# Fitting a minibinder to PhoP

How does a small protein cover a surface where greasy side chains lie among charged ones? This largely helical site on the alkaline phosphatase synthesis transcriptional regulatory protein PhoP, from Chloroflexota, mixes leucines and aromatic rings with acids and arginines. Burying the first kind is favorable, while burying the second costs energy unless polar partners replace the lost water.

Target sequence: MSRVATMLIVEDEPETASLLETYFRAQGYQVLTAASGEEALSMAQAHPVDLIVLDIRLPDIDGFEVFRQLRAHRRTREVPVIFLTEKRERESRLTGLEMGAHDYIPKPFSLQELRARVQNILRRSRAEPAIDGLTGLPGRPLILESLREQLEQSDWGALLIGLEGLEAFGERYGFVARDDAIRAVGLLLTGINHENGDAFFLGHIGEGWFILIGSRHQVNAVAPQAIARLKSALPYFYPLQDVEGKPPDLPALRIATARVQGTEGPFPDPEAVIRRLLERREALPR

Starting binder, 91 residues: MRRRYDFSFSGEFFDLDFIIDFIIKFVREWFKDRNGGRDFNEEELAEALSNMSRDDEIEIILEFLEEFGDSSPLFVDLFLFFLRLFIRRFR

The two are predicted to dock like this:
Amino acid sequence: MSRVATMLIVEDEPETASLLETYFRAQGYQVLTAASGEEALSMAQAHPVDLIVLDIRLPDIDGFEVFRQLRAHRRTREVPVIFLTEKRERESRLTGLEMGAHDYIPKPFSLQELRARVQNILRRSRAEPAIDGLTGLPGRPLILESLREQLEQSDWGALLIGLEGLEAFGERYGFVARDDAIRAVGLLLTGINHENGDAFFLGHIGEGWFILIGSRHQVNAVAPQAIARLKSALPYFYPLQDVEGKPPDLPALRIATARVQGTEGPFPDPEAVIRRLLERREALPR
Amino acid sequence: MRRRYDFSFSGEFFDLDFIIDFIIKFVREWFKDRNGGRDFNEEELAEALSNMSRDDEIEIILEFLEEFGDSSPLFVDLFLFFLRLFIRRFR
């Protein structure tokens, strides 16, 4: 049982503050806003706040000074902070800041990326299992736990699905585009699971590789659905001009899959299942 | 009413074709409202999308959230994520 989390958003541009406030209220948070560093400090002392989203550039004092003062006061010392940064500022200032309960998001940022970071930070206060910070899905420890439960049975299957070519894609279009592609796959697979009555355990192993675990029949039935859904999404990861112009060096994202069935056992441990899935990965035609 | 949408949404389908269709219709209506009620053909819409400002993106998102923010969180996330990718494709 958890109460509604309260966020403090520190942003001096009214349109951006309104956007963030509206977005997170729609996601179920109580949201407070401050347009300056002094207002942020005053509000954080006056209200119980569970997380602060803090723009570094503020009209009175910079966000790093706000952070320093928050850590100096007992009431706010432990409140997690997510900084909104320029890319250059992030690189030059990272070594001077603690990395514990706070995080950084470069501008321009995606609302979904910020939401995922917020959810991850707040979930840690509930002593929940490890969750993948990029996608918000169960990470490797939970995947292994789920597989361990299945190894005592034979009526199970696992589908590995993901994108090949992400390294080259990231080199061409940047890490934000690569991470967006991974998050998009996670969201689409979550939707597929929901359409199937949440019958699958869905997790992100890492680097864009996802696993769906369920009964053999369910896994076999969902595989073509998942492939088709991801295939139709691929063009949206590229600039339109690159899709239409087809430059000769276009990095190709390809859907790759593998399946394992419980009848192929016995498996000595859950990691053996993952190893076999990774060995079986096969990229599908474009 | 400030704007009209010719469809309704239950929030039970997360098919990409549906999400993209929804985005195109929503964006087209948003531009139509700002063009004296006149529709855009595909070429006009693409040009308008390529010229969108940051403020325009914020405005579209705010209008979506005002109309559909109480929809399922997954649908809201899918819409906003693919809206951003959709707009980015025109840059």

All structures and binding effects described here are computed predictions, and none has been measured. Each mutant is made from the template, meaning the best design so far, and mutations are always in the binder.

## The fourth helix and its neighbor

Problem: Binder Phe81, in the fourth helix, lies against target Asp180, Arg183, Ala184 and Leu187. What does histidine in place of Phe81 do?

Solution: It is predicted to stabilize the complex greatly, and this mutant becomes the template. His81 keeps those neighbors and adds a hydrogen bond to the backbone of target Asp180, while binder Arg84 settles against that same aspartate. A smaller, more polar ring probably suits this partly charged patch better than phenylalanine.

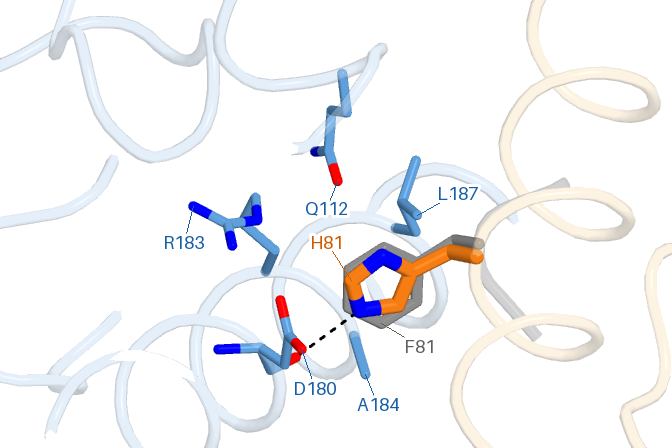
Histidine (new, orange) in place of Phe81 (old, gray), with target Asp180, Arg183, Ala184 and Leu187 in blue. Only one of the repeated predictions is pictured each time, with dashes for its possible hydrogen bonds; the discussion ignores those that don't recur across predictions.

Problem: In the binder's third helix, Leu62 rests on target Leu19. How does lysine in place of Leu62 fare?

Solution: The mutation is expected to help and is carried forward. Lys62 leaves Leu19 and only grazes target Ser18. The contacts do not explain the gain, though lysine may be more comfortable at an edge exposed to water.

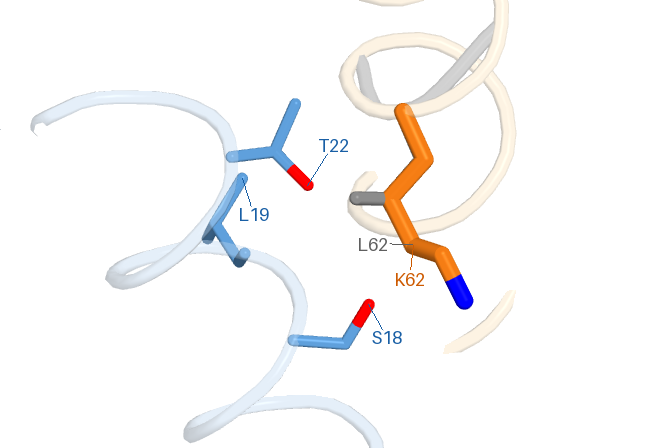
Lysine in place of Leu62, with target Ser18, Leu19 and Thr22.

## Charged side chains around the site

Problem: Binder Glu12, in a loop, brushes target His194. Does aspartate in place of Glu12 matter?

Solution: Predicted binding is about the same, so the template stays. The shorter acid has no lasting target contact, and binder Arg89 loses its hydrogen bond to the backbone of target Tyr238. Position 12 seems to contribute little.

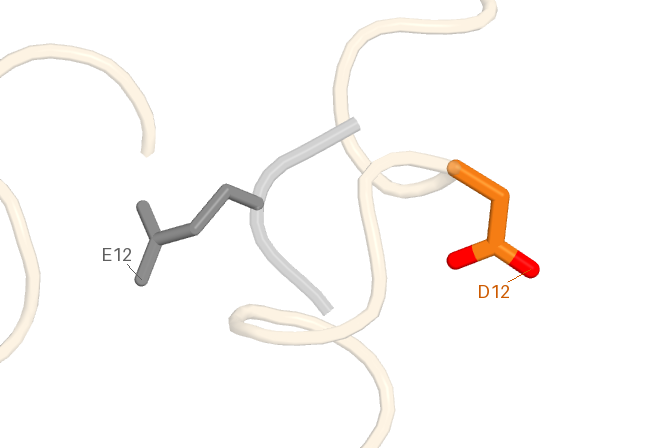
Aspartate in place of Glu12, with the old binder laid onto the new pose and no target residue close enough to draw.

Problem: In the template, loop residue Asp15 lightly touches target Glu195 and Arg229, while binder Arg84 lies against target Asp180 and forms a salt bridge with it. What follows from leucine in place of Asp15 together with lysine in place of Arg84?

Solution: The pair is predicted to destabilize the complex severely and is dropped. Leu15 keeps the faint loop contacts. Lys84 retains the salt bridge but loses the close packing, and its charge sits near target Arg183. Repulsion there may contribute, but neither mutation is tested alone.

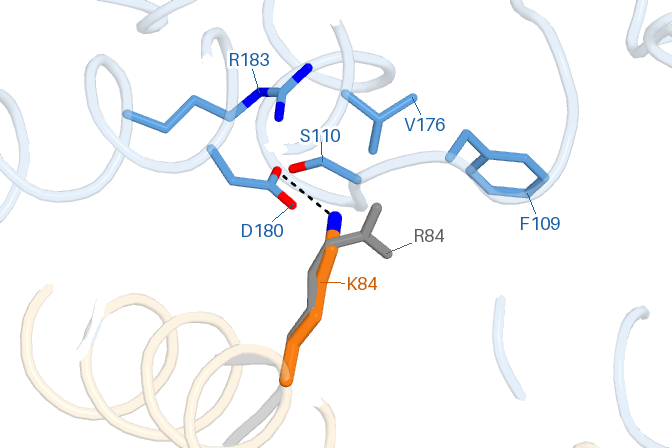
Lysine in place of Arg84, with target Val176, Asp180 and Arg183.

Problem: Glu59, in the binder's third helix, has no consistent partner on the target. What about arginine in place of Glu59?

Solution: The charge reversal is expected to make little difference and is not kept. Arg59 just reaches target Glu15, and binder Ile58 gains contact with target Leu19. So glancing an approach between opposite charges is probably worth little.

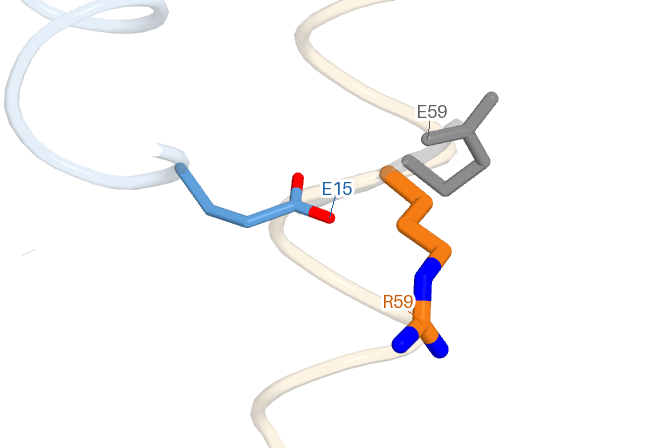
Arginine in place of Glu59, with target Glu15.

## The first helix and the loops

Problem: Ile20, in the binder's first helix, sits against target Tyr236. What happens with phenylalanine in place of Ile20?

Solution: This is expected to hurt, and isoleucine stays. Phe20 still meets the tyrosine, but hydrogen bonds disappear elsewhere, from binder Asp77 to target Tyr23 and from binder Arg89 to the backbone of target Pro235. The larger ring may nudge the binder out of register.

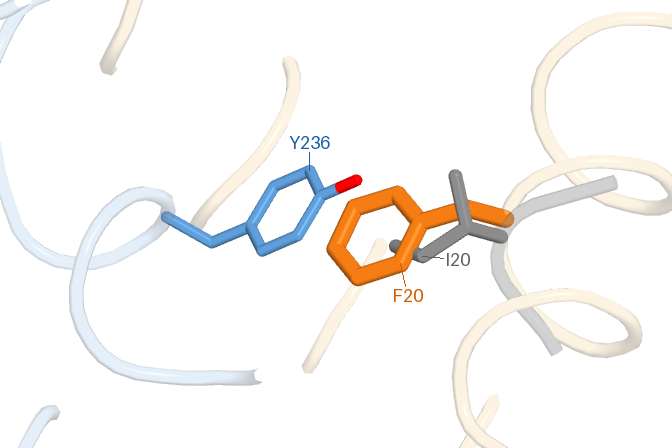
Phenylalanine in place of Ile20, with target Tyr236.

Problem: At the same contact with target Tyr236, what does alanine in place of Ile20 do?

Solution: A large destabilization is predicted, and the template is unchanged. Ala20 also touches Tyr236, but a methyl group presumably covers much less of the ring. Taken with the phenylalanine mutant, this suggests a need for intermediate size.

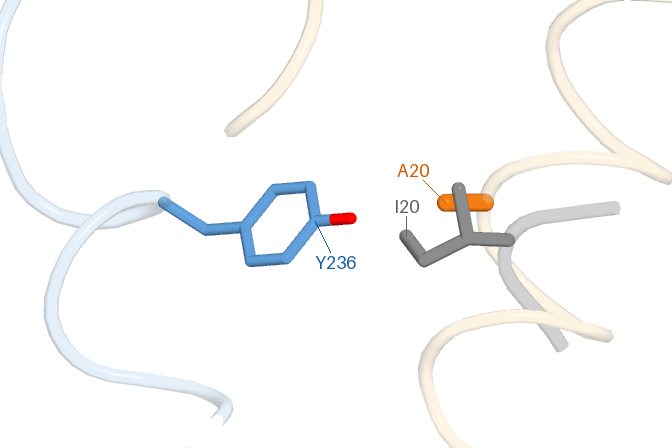
Alanine in place of Ile20, with target Tyr236.

Problem: Binder Gly69, in a loop, skims target Ala26. How does the complex respond to proline in place of Gly69?

Solution: Its predicted stability hardly moves, so glycine remains. Pro69 makes no stable target contact. Binder Phe14 and Val76 gain contacts with target Glu195 and Tyr23, respectively, while binder Arg84 loses its packing against target Asp180. These shifts may cancel.

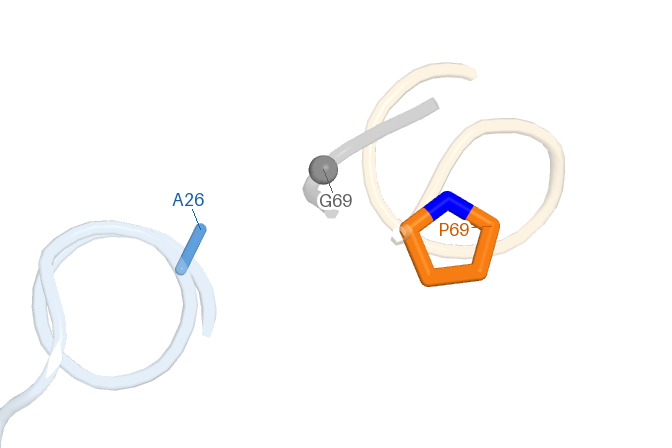
Proline in place of Gly69, with target Ala26.

Problem: Binder Asp15 is only just within reach of target Glu195 and Arg229. What comes of tyrosine in place of Asp15?

Solution: Tyrosine is predicted to destabilize the complex and is set aside. It lies more closely against Arg229, which does not explain the loss. Its bulk may be awkward for this loop.

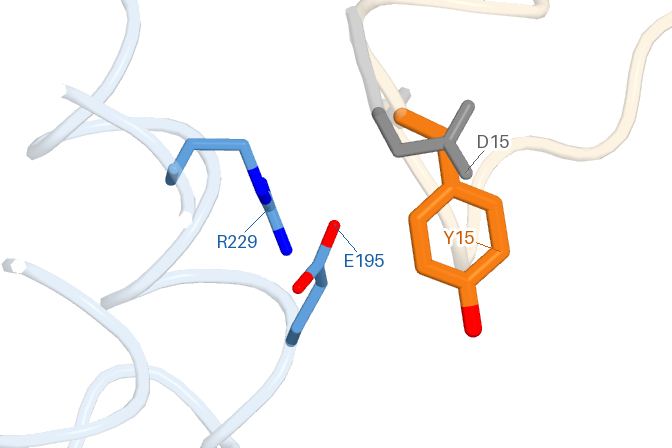
Tyrosine in place of Asp15, with target Glu195 and Arg229.

Problem: And alanine in place of Asp15, beside the same target residues?

Solution: The expected effect is neutral, and the template keeps aspartate. Ala15 preserves the light contacts, although binder Arg89 loses its hydrogen bond to the backbone of target Tyr238. The negative charge thus appears dispensable, which points to size as the trouble with tyrosine.

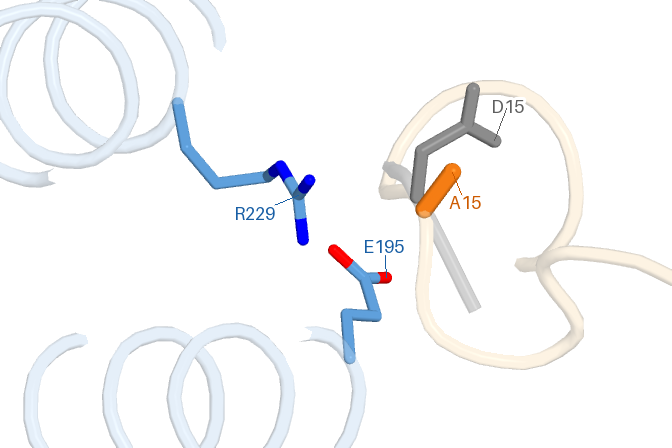
Alanine in place of Asp15, with target Glu195 and Arg229.

## The ends of the fourth helix

Problem: Binder Pro73 grazes target Gln27. At the helix's other end, Arg89 hydrogen bonds to the backbone of target Pro235 and Tyr238, leans on Tyr236 and Leu240, and pairs its own backbone with that of Leu240. What results from serine in place of Pro73 plus phenylalanine in place of Arg89?

Solution: Together they are expected to hurt, and neither is kept. Ser73 hydrogen bonds to target Arg115. Phe89 contacts Pro235, Tyr236 and Leu240 and retains the backbone pairing, but lacks arginine's side-chain hydrogen bonds. Binder Glu59 also comes near the like charge of target Glu15. The lost bonds are a plausible cause, though the two mutations cannot be separated here.

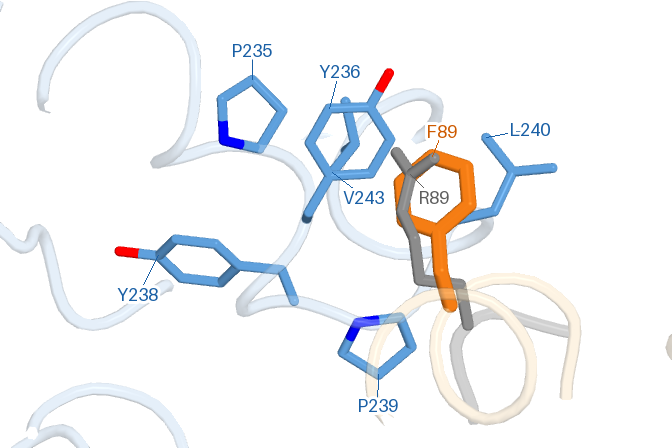
Phenylalanine in place of Arg89, with target Pro235, Tyr236, Tyr238 and Leu240.

Problem: Binder Arg89 both packs and hydrogen bonds along the target from Pro235 to Leu240. What does leucine in place of Arg89 do alone?

Solution: The prediction is a less stable complex, so arginine stays. Leu89 keeps the contact with target Tyr236 and the backbone pairing, but loses the packing against Leu240 and the bonds to Pro235 and Tyr238. Hydrocarbon apparently cannot replace a long side chain that donates hydrogen bonds to backbone carbonyls.

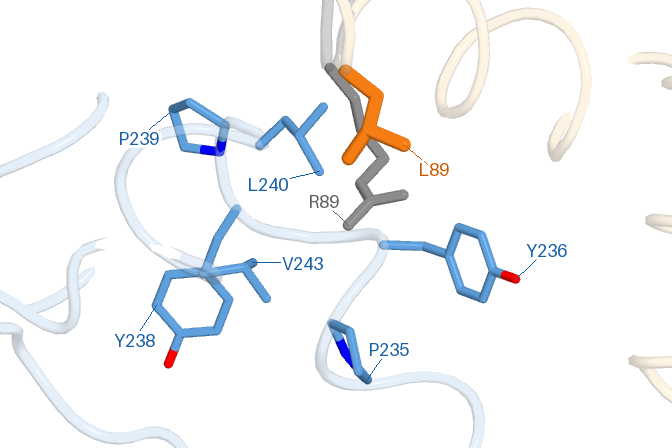
Leucine in place of Arg89, with target Pro235, Tyr236, Tyr238 and Leu240.

Problem: Facing that same stretch of target, how does aspartate in place of Arg89 fare?

Solution: It is expected to hurt badly and is discarded. The binder can no longer be placed reliably, so its contacts are unknown. A short acid would probably be a poor partner for carbonyl oxygens.

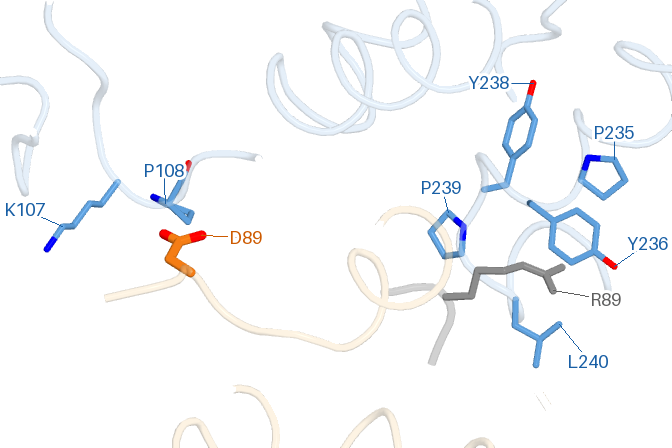
Aspartate in place of Arg89, with the mutant laid onto the earlier design's pose beside target Pro235, Tyr236, Tyr238 and Leu240.

## The middle of the helical face

Problem: Binder Ile61, in the third helix, rests on target Leu19. Binder His81 contacts target Asp180, Arg183, Ala184 and Leu187, and now hydrogen bonds to the backbone of both Asp180 and Ala184. What happens with glutamine in place of Ile61 and isoleucine in place of His81?

Solution: The combination is predicted to stabilize the complex and becomes the template. Gln61 only brushes target Leu19 and Leu111. Ile81 fits against Asp180, Ala184 and Leu187, giving up Arg183 and the hydrogen bonds. Binder Asp77 and Leu78 gain contacts with target Leu187 and Leu188, respectively, while binder Arg84 and Arg88 lose packing against Asp180. Closer nonpolar packing may outweigh the losses, but neither mutation can be credited alone.

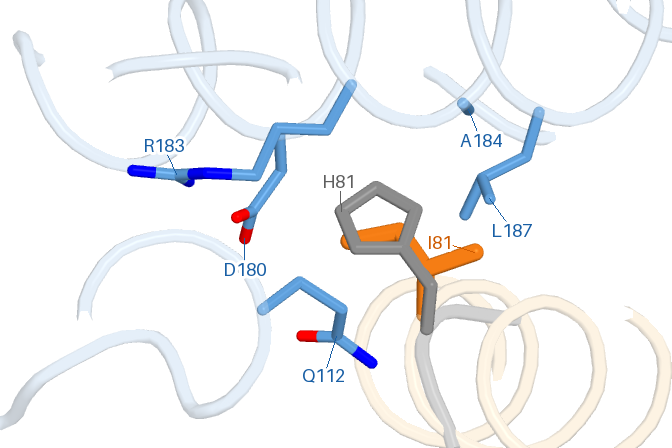
Isoleucine in place of His81, with target Asp180, Arg183, Ala184 and Leu187.

Problem: Binder Leu78 nestles against target Leu187 and Leu188. What is the effect of phenylalanine in place of Leu78?

Solution: The ring is expected to hurt and is not adopted. Phe78 reaches both leucines, but binder Ile81 loses contact with target Asp180. The extra bulk may prop the helix away from the target.

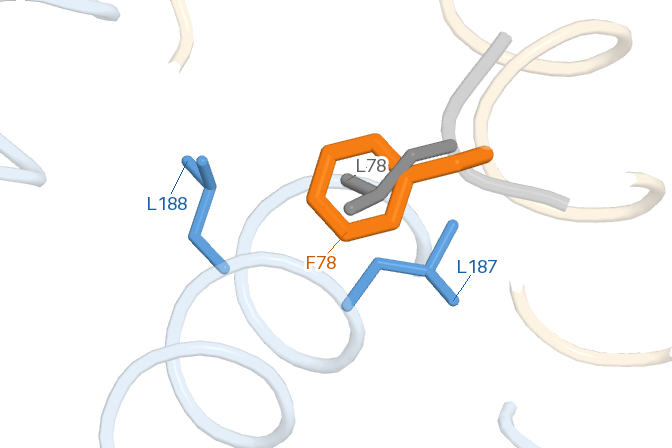
Phenylalanine in place of Leu78, with target Leu187 and Leu188.

Problem: Against those same target leucines, what does histidine in place of Leu78 do?

Solution: It is predicted to destabilize the complex sharply, so leucine remains. His78 touches Leu187 and hydrogen bonds to its backbone, but loses Leu188, and the binder shifts. Binder Ile58, Leu65 and Leu74 lose contact with target Glu15, Tyr23 and His194, respectively, while binder Arg91 gains a backbone hydrogen bond with target Gln241. A polar ring seems ill suited to this greasy spot.

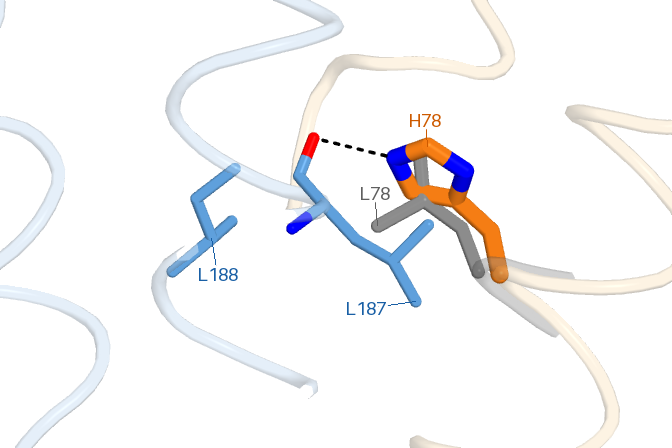
Histidine in place of Leu78, with target Leu187 and Leu188.

## The whole interface

The best design carries glutamine in place of Ile61, lysine in place of Leu62 and isoleucine in place of Phe81. It is predicted to form a far more stable complex than the starting binder, and its interface is modelled with confidence.

Final binder: MRRRYDFSFSGEFFDLDFIIDFIIKFVREWFKDRNGGRDFNEEELAEALSNMSRDDEIEIQKEFLEEFGDSSPLFVDLFLIFLRLFIRRFR

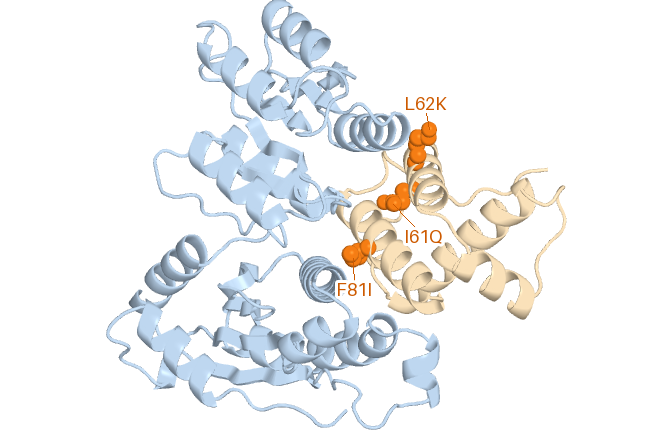
The whole final complex, with the target pale blue, the binder pale orange and side chains that differ from the start as orange spheres.

The predictions favor a nonpolar face on the binder's fourth helix, with Leu74, Leu78, Ile81 and Phe82 covering the target around Ala184, Leu187 and Leu188. Position 78 does better with leucine than with either ring tried. Position 81 seems to prefer something smaller than phenylalanine and need not hydrogen bond. Against target Tyr236, position 20 favors medium-sized isoleucine over a ring or a methyl group.

Around this core, the favored design pairs binder Asp77 with target Tyr23 and Arg115, and binder Arg84 and Arg88 with target Asp180. Position 89 favors arginine, which reaches the target backbone, and a nonpolar or especially an acidic replacement is best avoided. At the rim, lysine is preferred to leucine at 62, positions 12, 59 and 69 are indifferent to the mutations tried, and position 15 is best kept small.